# Designing a nanobody against an EAL domain-containing protein

Target, an EAL domain-containing protein from unclassified Clostridioides: MKNKVYSLEMMWELKASINDNFQRFSLRFQPQVDTQSHKIIGVEALLRWTNQKGEAISPLEFIPILEENDMINDVGAWVLRMALRTCGDWIDYNPLFTVSVNISAVQILEETFIEDVIKIISEENFPQ

Starting nanobody, numbered sequentially along the chain: EVQLVESGGGLVQAGGSLRLSCVASGISGSLKAMAWYRQPPGNERDWVATIFFEDIDYADSVKGRFTVSRDNAKNTLYLQMNSLEPEDTATYYCWDDRRDIWGQGTLVTVSS

All structures and outcomes here are computed rather than measured, so real binding may differ.

## The CDR2 and CDR3 contacts

Q: What does F53→L/R98→K do to the starting nanobody?

A: Binding is predicted to stay about the same, so the start remains the parent, the best design so far. In CDR2, leucine still touches target F29 and T86 but loses C87. In CDR3, lysine preserves arginine's salt bridge to target D89 and its contacts with W90 and Y93.

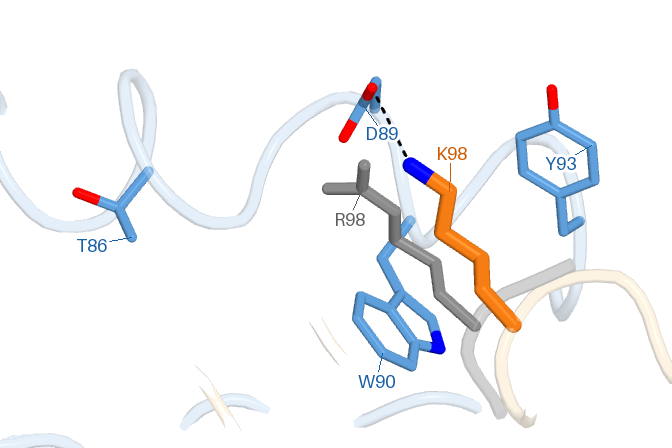
R98→K near target T86, D89, W90 and Y93, with the old side chain gray, the new one orange and target residues blue. Here and below, any dashes link polar atoms that lie close in one sampled model; the text goes by what most predictions agree on, which may be fewer bonds.

Q: What about E54→G in CDR2?

A: The change is computed to be neutral and is not kept. The glutamate only grazes target R28, so removing it probably sacrifices little.

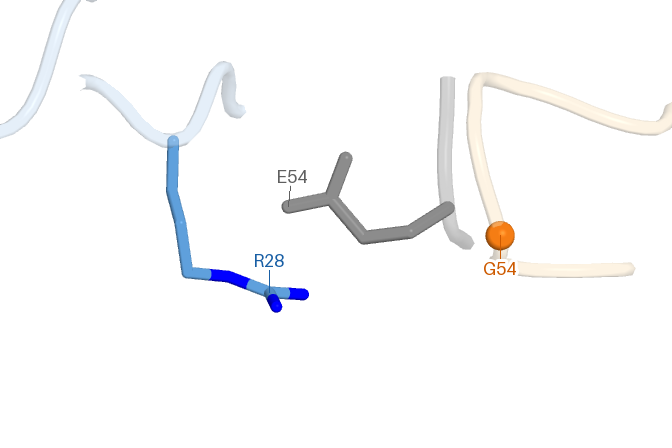
E54→G beside target R28.

Q: How does D55→N/D97→N fare?

A: Predicted binding hardly moves, and the parent stays. Binder N55 trades a salt bridge with target R28 for a hydrogen bond. Binder N97 loses contact with target K39 but still hydrogen-bonds to the I40 backbone. Neither charge seems essential in this parent.

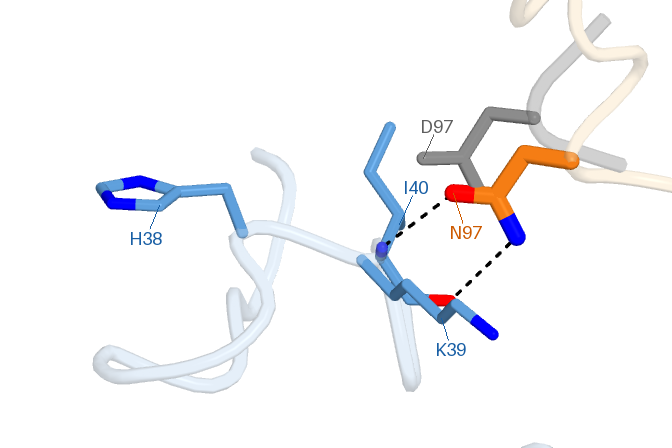
D97→N beside target H38, K39 and I40.

Q: And F53→A/D97→E?

A: This pair is predicted to diminish binding sharply and is dropped. The model finds no reliable placement for the nanobody. Alanine removes the ring that meets target F29, T86 and C87, while the longer glutamate may fit poorly against the I40 backbone. Either could be responsible.

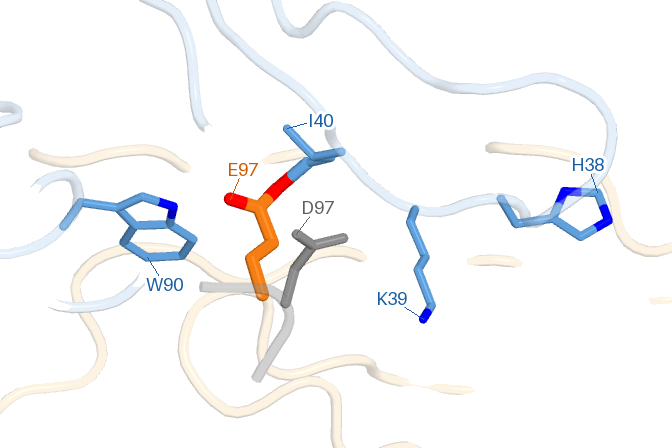
D97→E near target H38, K39, I40 and W90.

Q: What follows from F53→Y/R98→Y?

A: The computed effect is neutral, leaving the parent in place. Binder Y53 loses target F29 but hydrogen-bonds to W90 and the T86 backbone. Binder Y98 replaces the salt bridge to target D89 with a hydrogen bond and still lies against W90 and Y93, suggesting that positive charge is optional here.

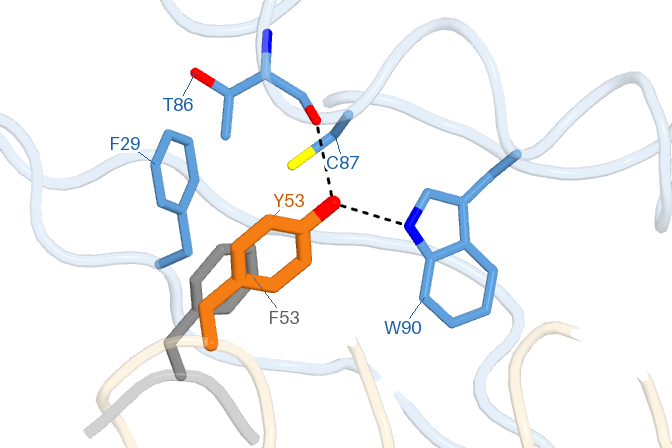
F53→Y among target F29, T86, C87 and W90.

## The target's strands and adjoining loop

Q: What does F52→Y do in CDR2?

A: It is predicted to boost binding, and this design becomes the parent. Phenylalanine lies among target F29, Q30, P31, I40, V43 and W90. Tyrosine touches P31, V33 and I40 and hydrogen-bonds to the loop backbone at H38 and I40, which plausibly anchors it. Binder D97 also gains hydrogen bonds to target W90 and Y93.

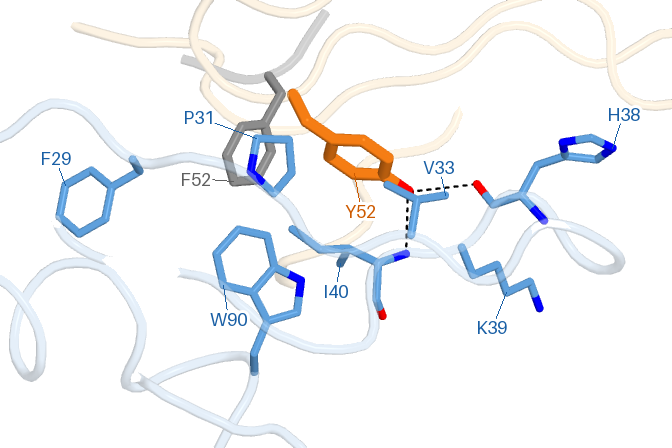
F52→Y amid target F29, P31, V33, H38, I40 and W90.

Q: How does Y52→F/F53→L compare?

A: The combination is computed to be unfavorable, so the parent keeps Y52. The nanobody shifts, and position 52 loses its hydrogen bonds to the target loop. Binder L53 touches only target F29, giving up V43, T86 and W90. Since F53→L was tolerated earlier, undoing the tyrosine is the likelier cause.

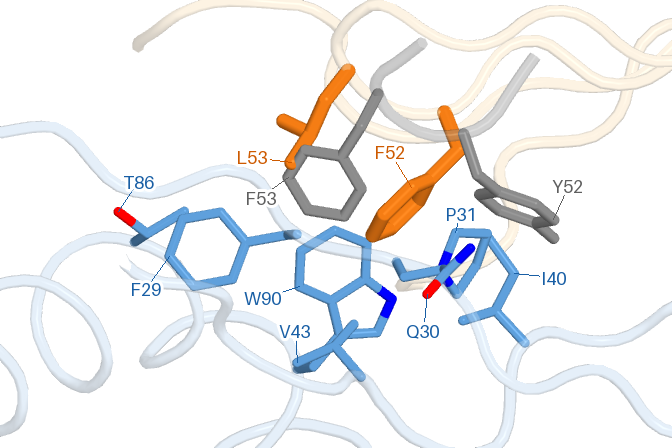
Y52→F/F53→L near target F29, P31, I40, V43, T86 and W90.

Q: What happens with W95→A in CDR3?

A: Predicted binding falls steeply, no dependable complex emerges, and W95 stays. Its broad ring rests against target K39, a surface alanine cannot replace. The tryptophan may also support the shape of CDR3.

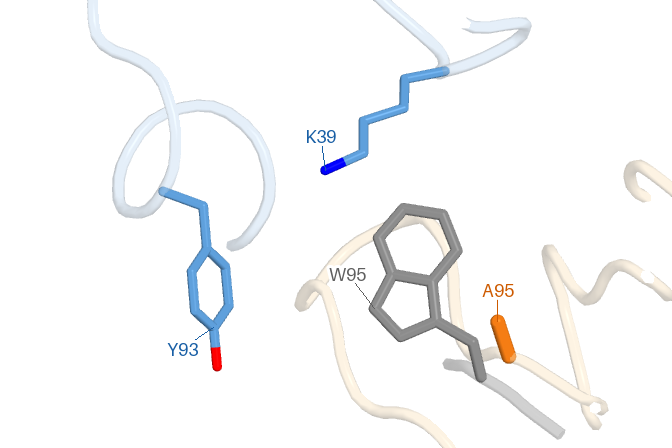
W95→A near target K39 and Y93.

Q: What about Y52→R/F53→L?

A: This design is computed to be strongly unfavorable and is set aside. Its position on the target is uncertain. Arginine would bring a charge among nonpolar target P31, V33 and I40, a plausible mismatch, though the leucine may contribute.

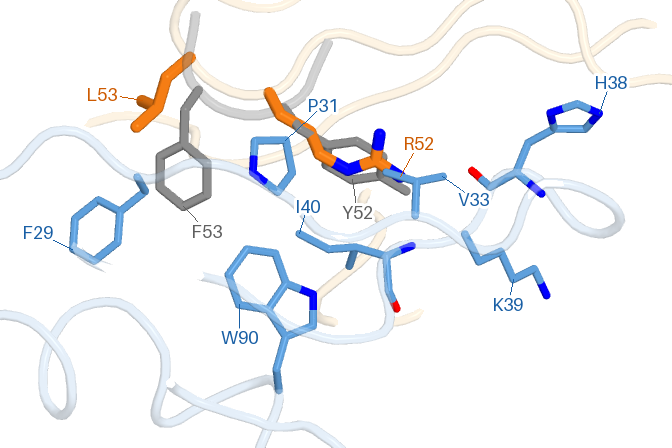
Y52→R/F53→L laid onto the parent's pose, near target F29, P31, V33, I40 and W90.

## The helix face and its surroundings

Q: What comes of T50→R/R98→Q?

A: Together they are predicted to boost binding, and both pass into the new parent. Binder Q98 hydrogen-bonds to target D89 in place of the salt bridge and touches Y93 as well as W90. CDR2 position 50 goes from brushing target H38 to brushing V33. Binder K32 gains contact with target T86 and W90, although Y52 and D97 lose some hydrogen bonds. The contacts do not reveal which change deserves credit.

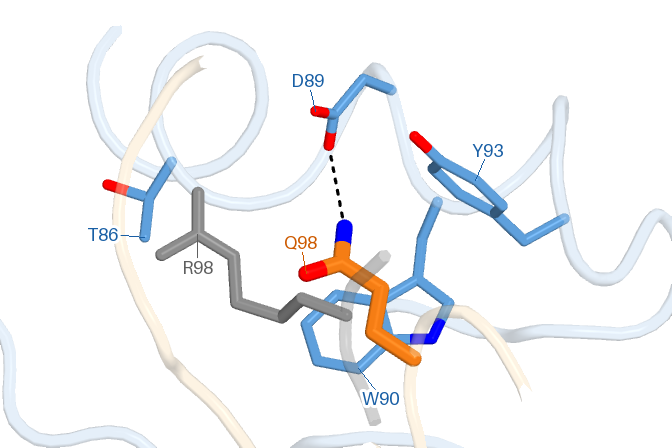
R98→Q beside target T86, D89, W90 and Y93.

Q: How does D97→N/D100→G in CDR3 turn out?

A: It is predicted to diminish binding greatly, with no trustworthy docking, and is discarded. Asparagine was tolerated at 97 earlier, but in this parent D97 forms a salt bridge with target K39, which binder D100 also skims. Removing both negative charges near that lysine may be costly, or glycine may loosen CDR3.

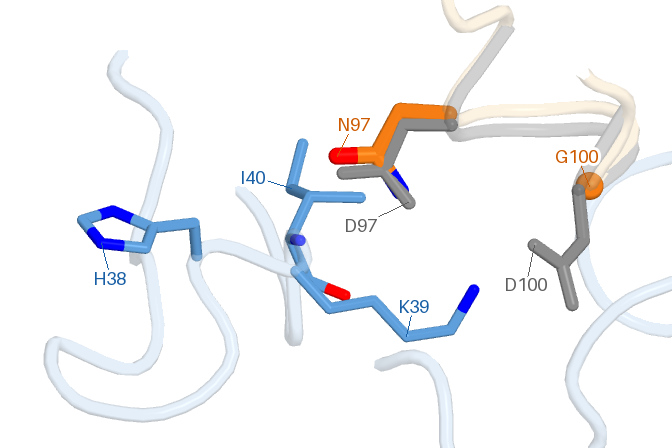
D97→N/D100→G laid onto the parent's pose, beside target H38, K39 and I40.

Q: What does D55→N do alone?

A: It is computed to make little difference, so D55 stays. Either side chain rests against target P31, a contact that needs no charge.

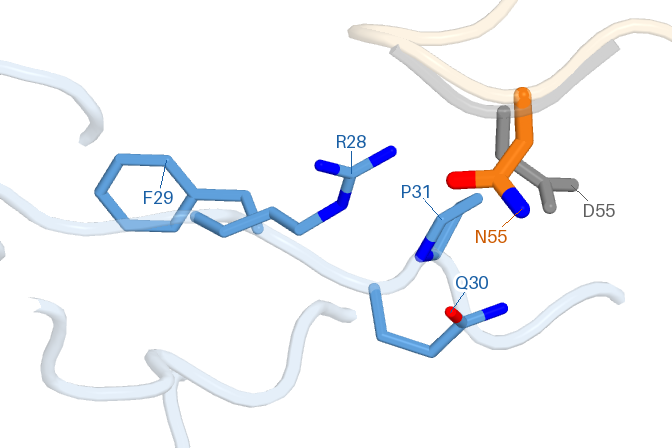
D55→N near target R28, F29, Q30 and P31.

## Where strands, loop and helix meet

Q: What is the effect of A33→G/Y52→L?

A: The pair is computed to be favorable and is carried forward as the parent. Binder L52 gives up the hydrogen bond to target H38 and nestles among F29, P31, I40 and W90. In CDR1, glycine barely reaches target W90, which alanine pressed against. Binder K32 gains a salt bridge to target D89, and R50 reaches I40. The smaller residues may let the surfaces settle together, but neither is tested alone.

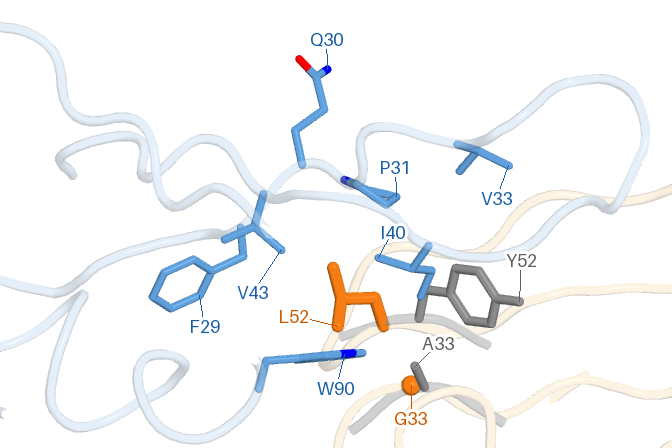
A33→G/Y52→L among target F29, P31, V33, I40, V43 and W90.

Q: What does Q98→G do?

A: A large drop in binding is predicted, so Q98 remains. Glycine makes a backbone hydrogen bond with target W90 but loses the side-chain contacts with D89, W90 and Y93. Binder K32 also loses its salt bridge. Arginine, lysine, tyrosine and glutamine all span this helix face, suggesting that reach matters.

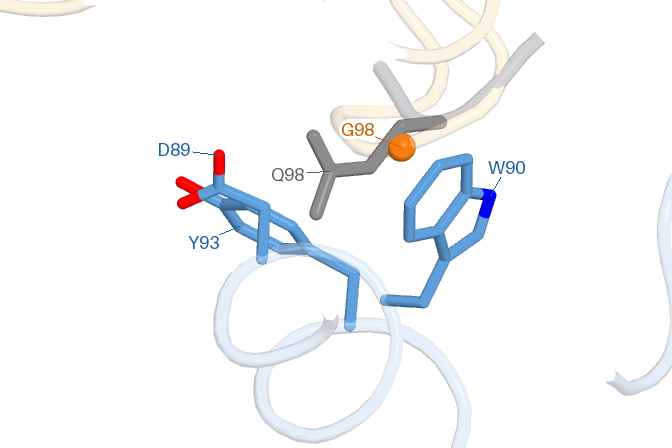
Q98→G beside target D89, W90 and Y93.

Q: And L52→G/F53→L?

A: These changes are computed to be highly unfavorable and are not kept. The model cannot place the nanobody with confidence. Glycine removes the side chain lying among target F29, P31, I40 and W90, probably leaving a gap that a smaller residue at 53 cannot fill.

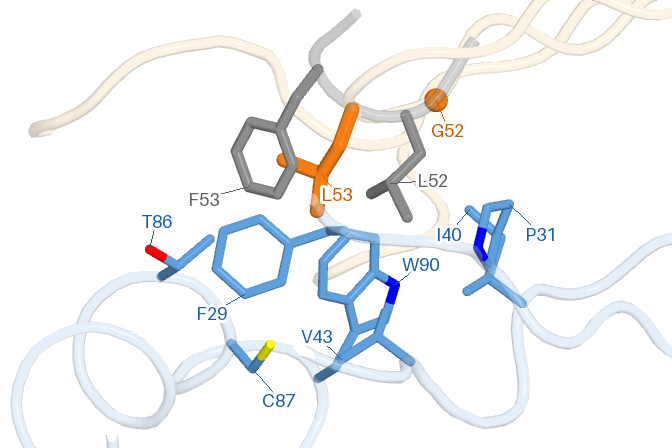
L52→G/F53→L near target F29, P31, I40, T86, C87 and W90.

Q: How does D55→E/Q98→Y fare?

A: It is predicted to diminish binding, and the parent stands. Binder E55 leaves target P31 for a salt bridge with R28, while Y98 keeps glutamine's partners, target D89, W90 and Y93. The backbone of binder D97 loses a hydrogen bond to target K39. These contacts do not clearly explain the decline.

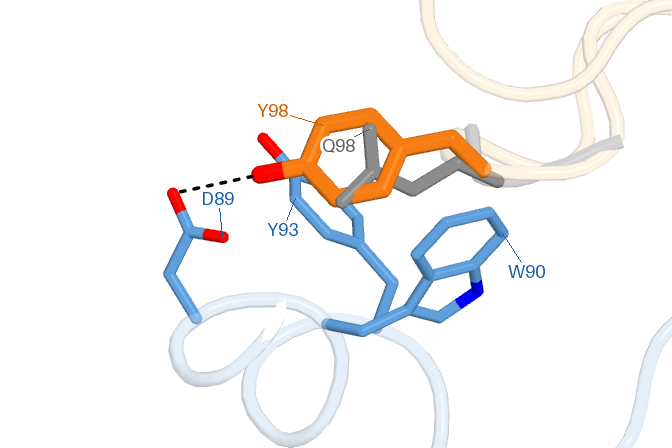
Q98→Y beside target D89, W90 and Y93.

## What this target wants

The best design carries A33→G/T50→R/Y52→L/R98→Q and is predicted to bind far better than the start: EVQLVESGGGLVQAGGSLRLSCVASGISGSLKGMAWYRQPPGNERDWVARILFEDIDYADSVKGRFTVSRDNAKNTLYLQMNSLEPEDTATYYCWDDQRDIWGQGTLVTVSS

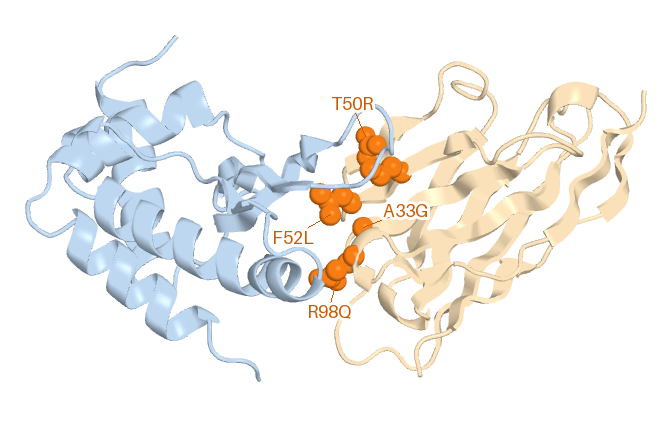
The final complex, with the target pale blue, the binder pale orange and side chains that differ from the start as orange spheres.

The predictions favor a substantial, uncharged side chain at binder position 52, against target P31 and I40. Tyrosine improves on phenylalanine, and leucine paired with G33 does better still. Beside it, binder F53 covers target F29, T86 and C87, while R50 meets V33 and I40.

On the helix, they favor a long side chain at binder 98 that bonds with target D89 and lies against W90 and Y93, with no need for charge. Binder K32 supplies a salt bridge to D89. At the target's loop, they favor binder W95 against K39 and an aspartate at 97 that engages K39 and the I40 backbone. Framework Y37 and W47, never varied, meet target S37 and H38.

The clearest things to avoid are alanine at binder 95 and glycine at 98. Arginine or glycine at 52, F53→A/D97→E and D97→N/D100→G also look risky, though that evidence comes from paired changes. Charge aimed at target R28 brings no evident predicted benefit.